Student: The target is a response regulator transcription factor from the Terrabacteria group, possibly just one domain of it.

Target sequence: MRGEGKITVLVTDDHAMFAQGVVRSLQEEDDIVVVGTAGSVEESVAAARMHAPDVVLMDYELPDGTGVDAAERIKAELPETKVVMVTSYTDEGVLVRAIEAGCSGYVTKHKVIEEVVSAVRAAAAGEALISPAMLARLLPKLRPTKRGVGADLTSREIEVLSLLAEGLANQAIADKLVISVHTVRHHVQNIITKLQAHSKLEAVATAAREGIIRYP

Starting minibinder: MSEKEREYRKYAKKQYNIFEHAIENNKGRMENAEKKVKELEEKKARGEMTPADEEEYEASKSDYAAAKEKYYYVKNYPEYAQYKKLLEQ

Predicted complex (target, then binder):
């Protein structure tokens, strides 16, 4: 933890009481600091631009648009910022749009108080927050990828990508390959870049769709 | 000063503190990555690098570059300088 600092979090939700509950839960953790709240797409994008948070918790329904709209804009300017959707439902259309926007995954609003601390930590670590089974159901619904993407992946990166497709977290991959988790994160970031993706989740989806890897 | 000005200074103080925290956070990440890079460069000079060390070396250089970029992004953000100047008055 020394030299790693705290996970910085922006909470975007237009329901102030709900947002305050999430903030309270996060601030009880000594490795998390909430840098602000936002109640709209425009406020969220401005706050993210200003503070470059590690994680944004993004409500789907906002008064001036959707959390997916905000996520797209944030990821375009701040590719290292992780966005976790907070949604009332697991509507597959919303989840497809979230993947396409580069979100790390989602937490249901019903369970957010119980799960938010672990979700923030996982997202900050670069993990995907959608199960392999859910991703498999969504794959046919994703928009097409550009031709020839992934041709420059190394054999090591394909190996890492295959393990990601099996659902292994970064630490499990590190253990299996006998390398540090920092090295795995580096491989994952290179994979994301080479696949022209905006998240680990989108990268795995792209690789599966293009036949670069087998996806269960 | 007006109530509006007083509220803006309170807002600016809060924002300034957030910037300070983010700057220190990324400085720590940058220093940690730099230490690892130097350790591996010494190992390389001794001819003792393993394939895993080579992967770690590239990862550590990437970590350093990313942390450095974010550090300067936050430190050079125009509002940070504006809030700092306002609060020094």
């Amino acid at each position: 933890m020394r030299g790693e600092g705290k996970i910085t979090v922006l909470v975007t939700d237009d329901h102030a009481m709900f947002a305050q509950g999430v903030v309270r839960s996060l601030q009880e953790e000594d490795d998390i600091v909430v840098v602000g709240t936002a109640g709209s797409v425009e406020e969220s994008v401005a706050a993210a631009r200003m503070h470059a948070p590690d994680v944004v918790l993004m409500d789907y329904e906002l008064p001036d648009g959707t959390g997916v709209d905000a996520a797209e804009r944030i990821k375009a300017e701040l590719p290292e910022t992780k966005v976790v959707m907070v949604t009332s439902y697991t509507d597959e259309g919303v989840l497809v749009r979230a993947i396409e926007a580069g979100c790390s995954g989602y937490v249901t609003k019903h369970k957010v108080i119980e799960e938010v601390v672990s979700a923030v930590r996982a997202a900050a670590a670069g993990e995907a927050l959608i199960s392999p089974a859910m991703l498999a159901r969504l794959l046919p619904k994703l928009r097409p990828t550009k031709r020839g993407v992934g041709a420059d992946l190394t054999s090591r990166e394909i190996e890492v990508l295959s393990l990601l497709a099996e659902g292994l977290a970064n630490q499990a991959i590190a253990d299996k390959l006998v390398i540090s988790v920092h090295t795995v994160r580096h491989h994952v970031q290179n994979i994301i870049t080479k696949l022209q993706a905006h998240s680990k989740l989108e990268a795995v989806a792209t690789a599966a769709r293009e036949g670069i890897i087998r996806y269960p | 000063m007006s109530e509006k000005e007083r509220e803006y200074r309170k807002y600016a103080k809060k924002q300034y503190n957030i910037f300070e925290h983010a700057i220190e956070n990324n400085k720590g990440r940058m220093e940690n990555a730099e230490k690892k890079v130097k350790e591996l460069e010494e190992k390389k000079a001794r001819g003792e690098m393993t394939p895993a060390d080579e992967e770690e070396y590239e990862a550590s250089k990437s970590d350093y570059a990313a942390a450095k970029e974010k550090y300067y992004y936050v430190k050079n953000y125009p509002e940070y300088a504006q809030y700092k100047k306002l609060l020094e008055q």

Tutor: All structures and binding changes here come from computer predictions, not laboratory measurements.

Student: What does Ala52→Leu do in the binder's second helix?

Tutor: It is predicted to impair binding, so the starting design remains the current lead. Neither version is placed reliably on the target, so no contact explains the difference.

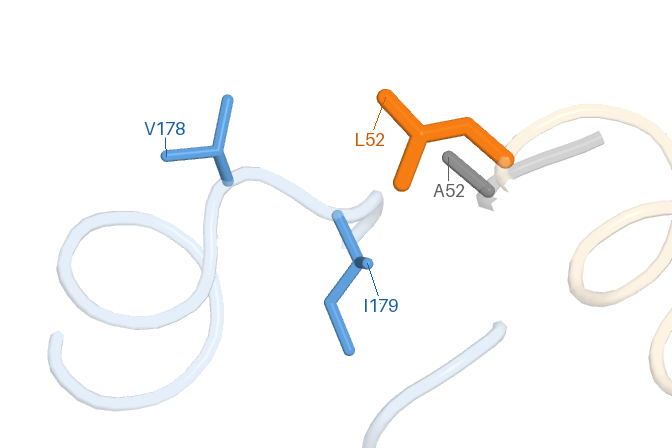
Ala52→Leu near target Val178 and Ile179, with the old side chain gray, the new one orange and target residues blue. Only one of the repeated predictions is pictured each time, with dashes for its possible hydrogen bonds; some don't hold up in repeat predictions, and the text doesn't count them.

Student: And Lys70→Tyr, in the same helix?

Tutor: That is also a poorer predicted binder, and it is dropped. An aromatic ring replaces a positive charge, but the binder's position is uncertain both before and after, leaving the cause open.

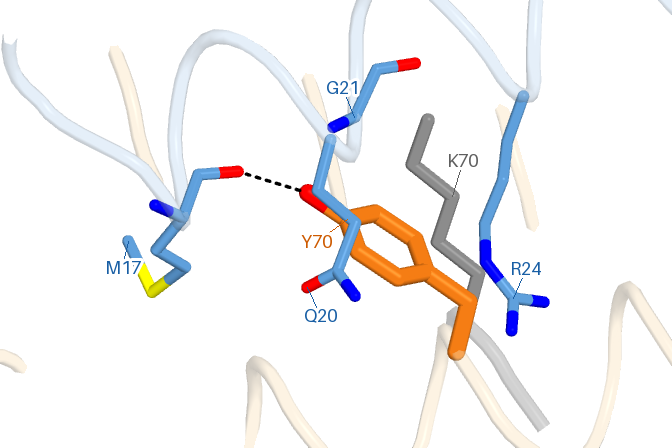
Lys70→Tyr with target Met17, Gln20, Gly21 and Arg24, the old binder laid onto the new pose.

Student: What about His21→Tyr in the first helix?

Tutor: The modelled interaction gets stronger, and this design becomes the current lead. A defined binding arrangement now emerges, with Tyr21 lying against the target's Lys6, Thr8 and Val33 and hydrogen bonding to the Lys6 backbone. The larger ring and its hydroxyl plausibly give the helix an anchor that histidine does not.

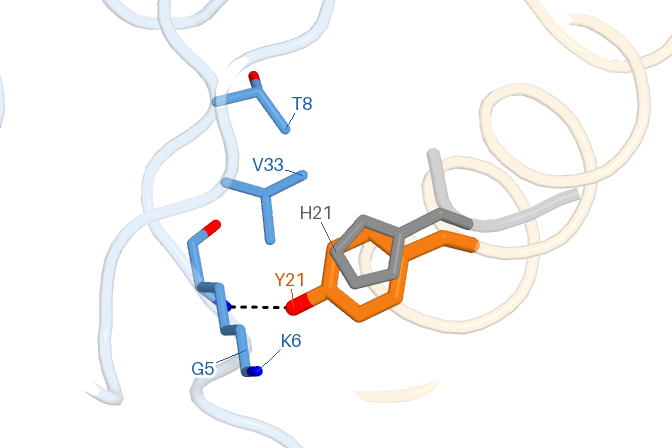
His21→Tyr with target Gly5, Lys6, Thr8 and Val33.

Student: Further along that helix, how does Arg29→Asn fare?

Tutor: It is predicted to bind far worse, so Arg29 stays. Arginine hydrogen bonds to the backbone of target Glu4 and Lys6 and forms a salt bridge with target Asp54. Short, neutral asparagine probably cannot span these partners, and the complex loses its definition.

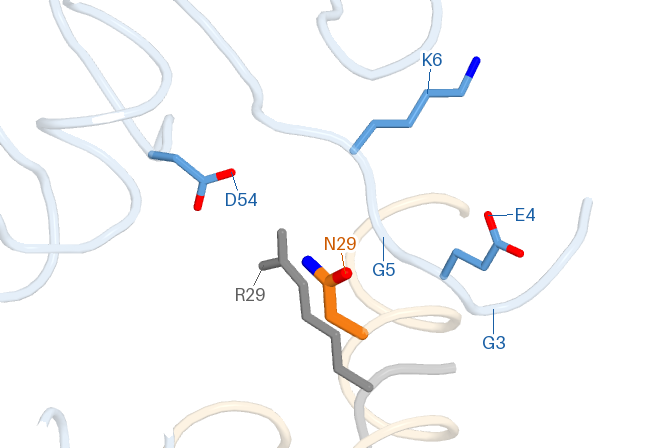
Arg29→Asn with target Gly3, Glu4, Gly5, Lys6 and Asp54.

Student: Suppose Glu69→Lys and Glu79→Gln come together?

Tutor: The calculation favors the pair, and both enter the current lead. Position 69, in the second helix, has no consistent target contact either way. In the third helix, Glu79 rests against target Met50, whereas glutamine only grazes it. These contacts do not explain the gain. The binder becomes less negative, which might matter, but neither mutation can be credited alone.

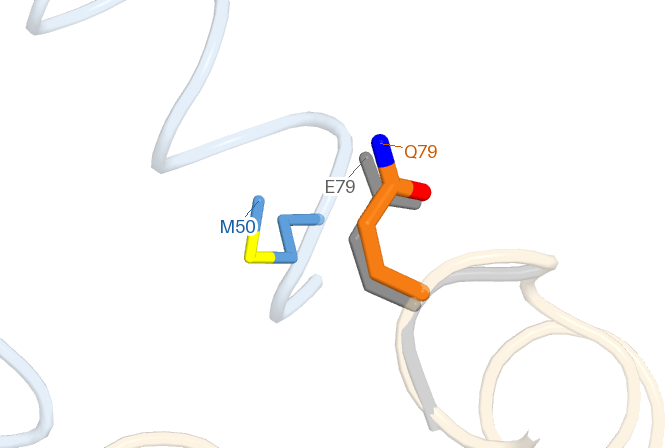
Glu79→Gln with target Met50.

Student: What happens with Phe19→Tyr and Glu56→Met?

Tutor: The modelled interaction gets much weaker, and neither is kept. Phe19, in the first helix, sits against target Met50 and His51. Glu56, in the second, hydrogen bonds to target Ser180 and Thr183 and leans on His182. The variant has no dependable placement. Methionine cannot reproduce those hydrogen bonds, and tyrosine's hydroxyl may be awkward to accommodate, so either could be responsible.

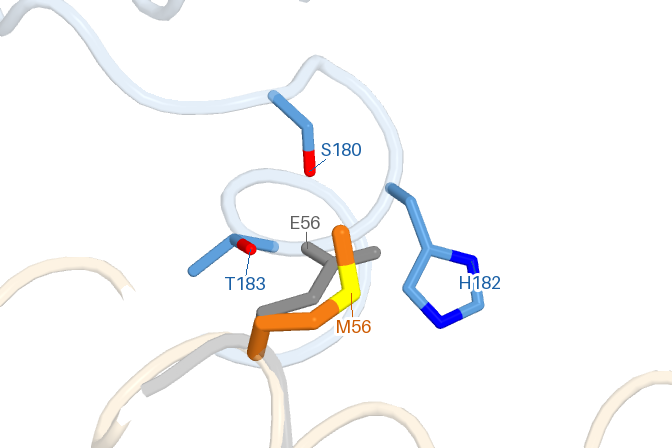
Glu56→Met with target Ser180, His182 and Thr183.

Student: How about Tyr21→Gln with Lys70→Arg?

Tutor: This is a much poorer predicted binder, so the current lead stands. Tyr21 covers target Lys6 and Val33. Lys70 lies along target Ala52, hydrogen bonds to its backbone and pairs with Asp54. After the mutations, the docking becomes uncertain. Glutamine gives up the ring, and arginine keeps the charge but changes its geometry; their effects cannot be separated.

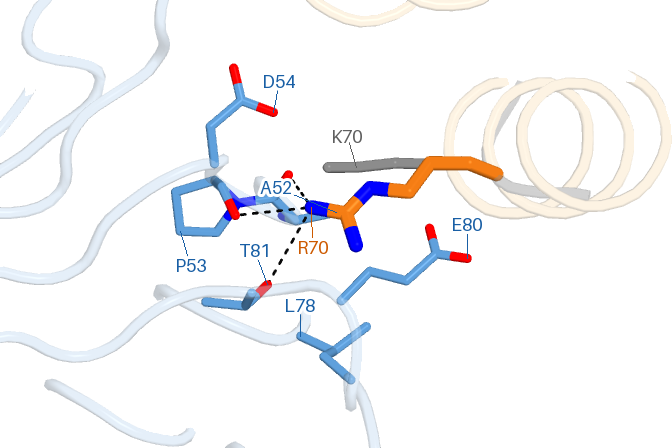
Lys70→Arg with target Ala52, Pro53, Asp54, Leu78, Glu80 and Thr81.

Student: And Tyr21→Trp with Arg29→Asp?

Tutor: The calculation strongly disfavors them, and both are discarded. Tyrosine's packing on target Lys6 and Val33 and arginine's bonds to Lys6 and Asp54 give way to an unresolved interface. Aspartate would put a negative charge near target Asp54. Since replacing Arg29 alone is already very costly, this says little about tryptophan itself.

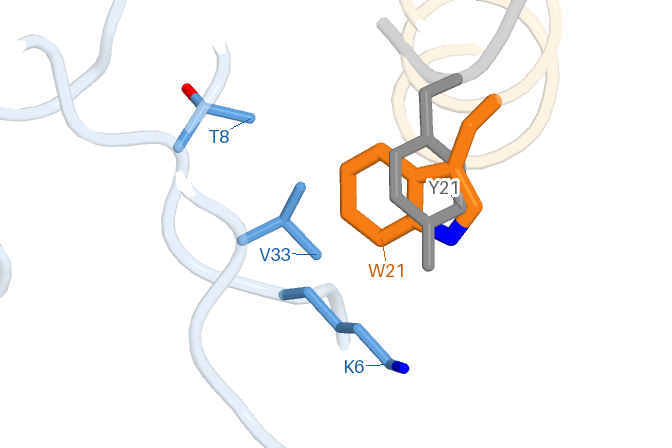
Tyr21→Trp with target Lys6, Thr8 and Val33.

Student: What do Ile18→Ser and Ala66→Ser do?

Tutor: They are predicted to impair binding severely and are not carried forward. In the first helix, Ile18 fits against target Val35 and His51, which serine scarcely reaches. In the second, Ser66 gains a hydrogen bond to target Glu80, which alanine only brushes. Lost hydrophobic packing may outweigh the new bond, although neither mutation is tested alone.

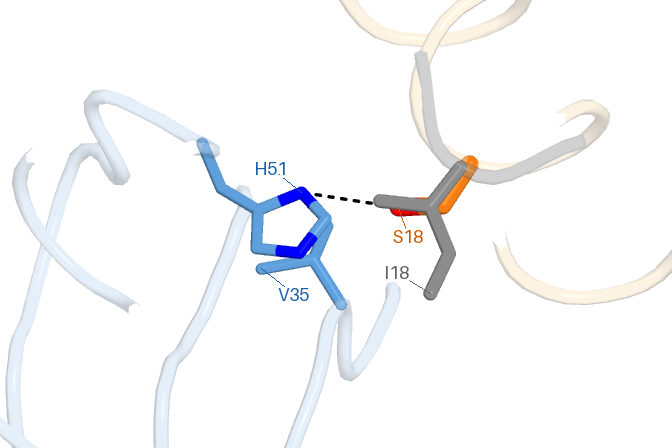
Ile18→Ser with target Val35 and His51.

Student: What about removing a hydroxyl with Tyr11→Phe?

Tutor: The design is predicted to bind worse, so Tyr11 stays. Neither ring at this first-helix position makes lasting contact with the target, so the interface offers no explanation.

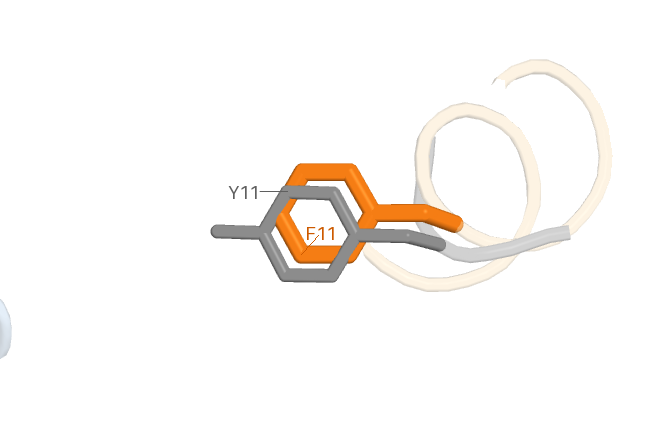
Tyr11→Phe, with no target residue close enough to be drawn.

Student: How does Asn25→Trp turn out?

Tutor: The modelled interaction weakens sharply, and the mutation is dropped. Asn25, in the first helix, nestles against target Gly5 and hydrogen bonds to the Lys6 backbone. With tryptophan, the binder has no settled position. A small amide probably suits this close approach to the target's loop better than a bulky double ring.

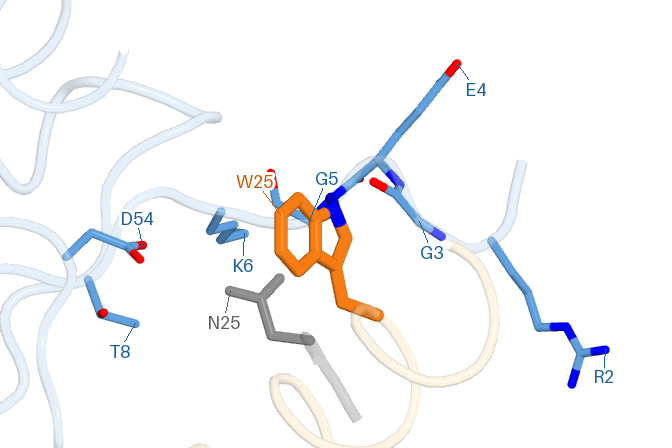
Asn25→Trp with target Arg2, Gly3, Glu4, Gly5, Lys6, Thr8 and Asp54.

Student: And Ala22→Val, in the same helix?

Tutor: That is a far better predicted binder, and it becomes the current lead. Alanine makes no regular target contact, while valine lightly touches target Thr8, Val35 and His51. Its extra methyl groups may fill a gap beside the patch that the binder's Ile18 already covers, though the contacts are modest for so large a gain.

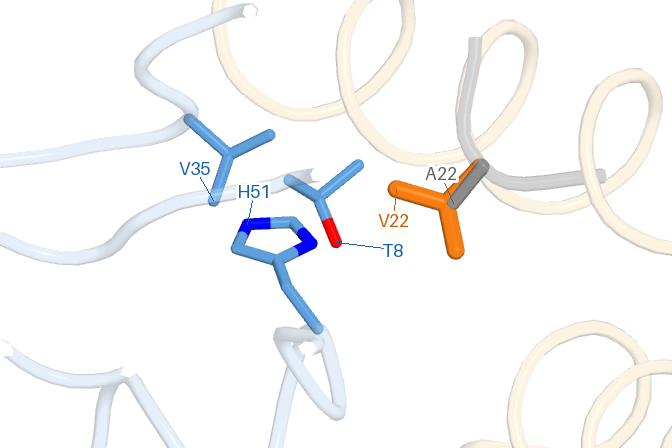
Ala22→Val with target Thr8, Val35 and His51.

Student: What comes of Arg29→Gln with Lys70→Glu?

Tutor: Together they are predicted to bind much worse, and the current lead is unchanged. Both original residues form salt bridges with target Asp54, while Arg29 also grips the backbone of target Glu4 and Lys6, and Lys70 that of Ala52. The variant cannot be positioned with confidence. Removing one positive charge and reversing the other likely undoes this network, though each mutation's share is unknown.

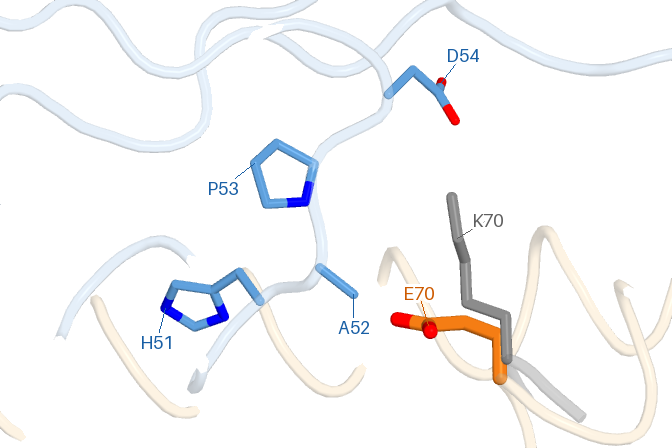
Lys70→Glu with target His51, Ala52, Pro53 and Asp54, the variant laid onto the earlier design's pose.

Student: What does Ala59→Val do in the second helix?

Tutor: It is disfavored by the calculation, so Ala59 stays. Alanine sits against target His182 and His186. Valine adds contact with Thr183, but elsewhere the binder's Arg29 loses its hydrogen bond to the target's Glu4 backbone. The extra bulk may nudge the binder out of place, so an added contact need not help.

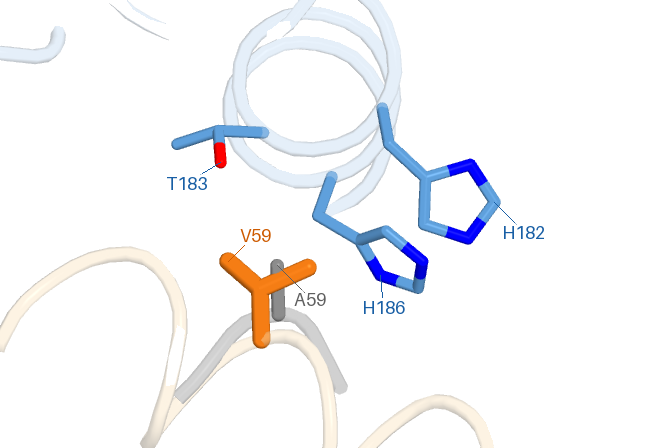
Ala59→Val with target His182, Thr183 and His186.

Student: And Ala67→Lys with Val74→Thr, also in that helix?

Tutor: They are predicted to improve binding, and both join the current lead. Position 67 has no persistent target contact, and position 74 skims target Met50, His51 and Ala52 before and after. The binder even loses hydrogen bonds from Ser62 to target His186 and from Asp63 to target His182, along with Gln79's packing against target Met50. The contacts do not account for the gain or assign it to either mutation.

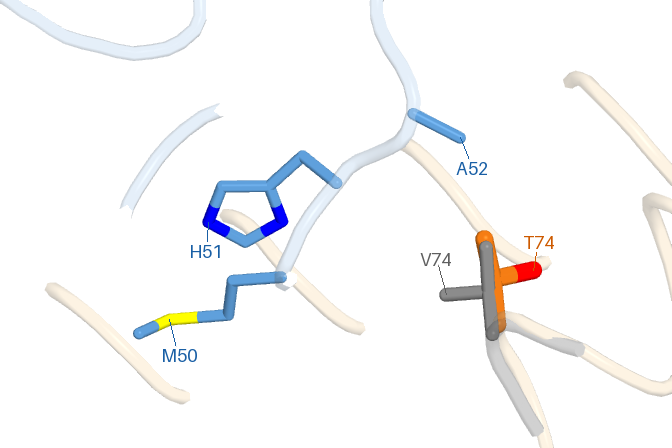
Val74→Thr with target Met50, His51 and Ala52.

Student: What about Phe19→Leu with Tyr77→Phe?

Tutor: Predicted binding is essentially unchanged, so the current lead is retained. Leu19 still meets target Met50 and His51, and Phe77, in a binder loop, rests on target Arg49 and Met50 as tyrosine does. The binder's Gln79 regains packing with target Met50, while Ile18 loses it with target His51. Both positions seem to tolerate these hydrophobic replacements, at least together.

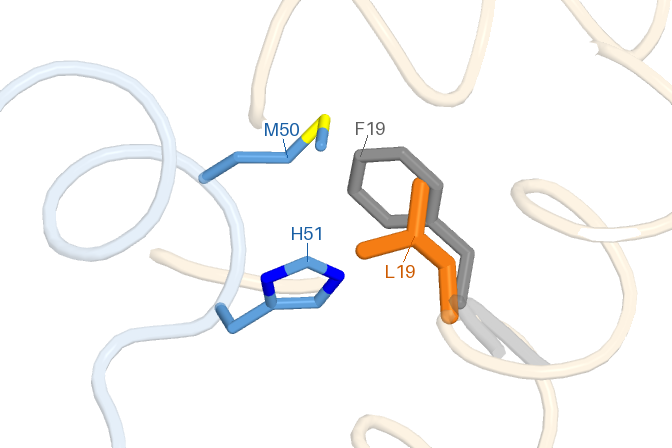
Phe19→Leu with target Met50 and His51.

Student: Which design is best overall?

Tutor: The one carrying His21→Tyr, Ala22→Val, Ala67→Lys, Glu69→Lys, Val74→Thr and Glu79→Gln. It is a far better predicted binder than the start, with a confidently modelled interface.

Final sequence: MSEKEREYRKYAKKQYNIFEYVIENNKGRMENAEKKVKELEEKKARGEMTPADEEEYEASKSDYAAKKKKYYYTKNYPQYAQYKKLLEQ

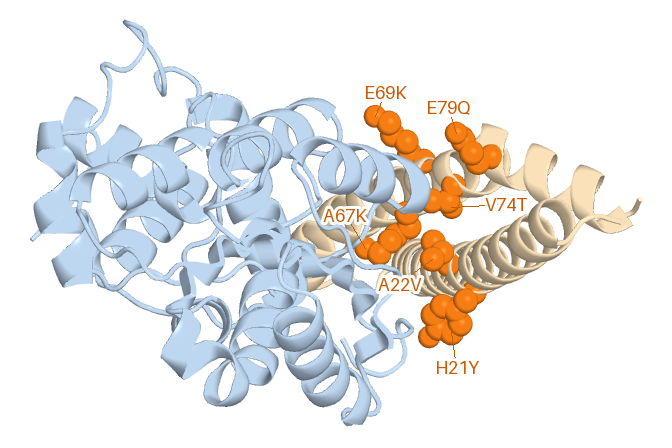
The whole final complex, with the target pale blue, the binder pale orange and side chains that differ from the start as orange spheres.

Student: So what does this target want from a binder?

Tutor: The predictions favor a first helix with hydrophobic Ile18, Phe19 and Val22 covering the target's Val35, Met50 and His51, and aromatic Tyr21 against its Lys6 and Val33. Small, polar Asn25 and long, positive Arg29 hold the backbone of the target's N-terminal loop, while Arg29 and Lys70 share its Asp54. The binder's Tyr73, never varied, and Tyr77 add rings around target Arg49.

On the second helix, the favored design has acidic Glu55, also never varied, pairing with target Arg156 and hydrogen bonding to His187. Glu56 bonds to target Ser180 and Thr183, and small Ala59 fits against His186.

The single mutations argue against bulk at binder positions 25 and 59, a short neutral residue at 29, and losing the hydroxyl at 11. Less directly, the paired mutations caution against shrinking Ile18, removing Glu56's hydrogen bonds or placing negative charge near target Asp54.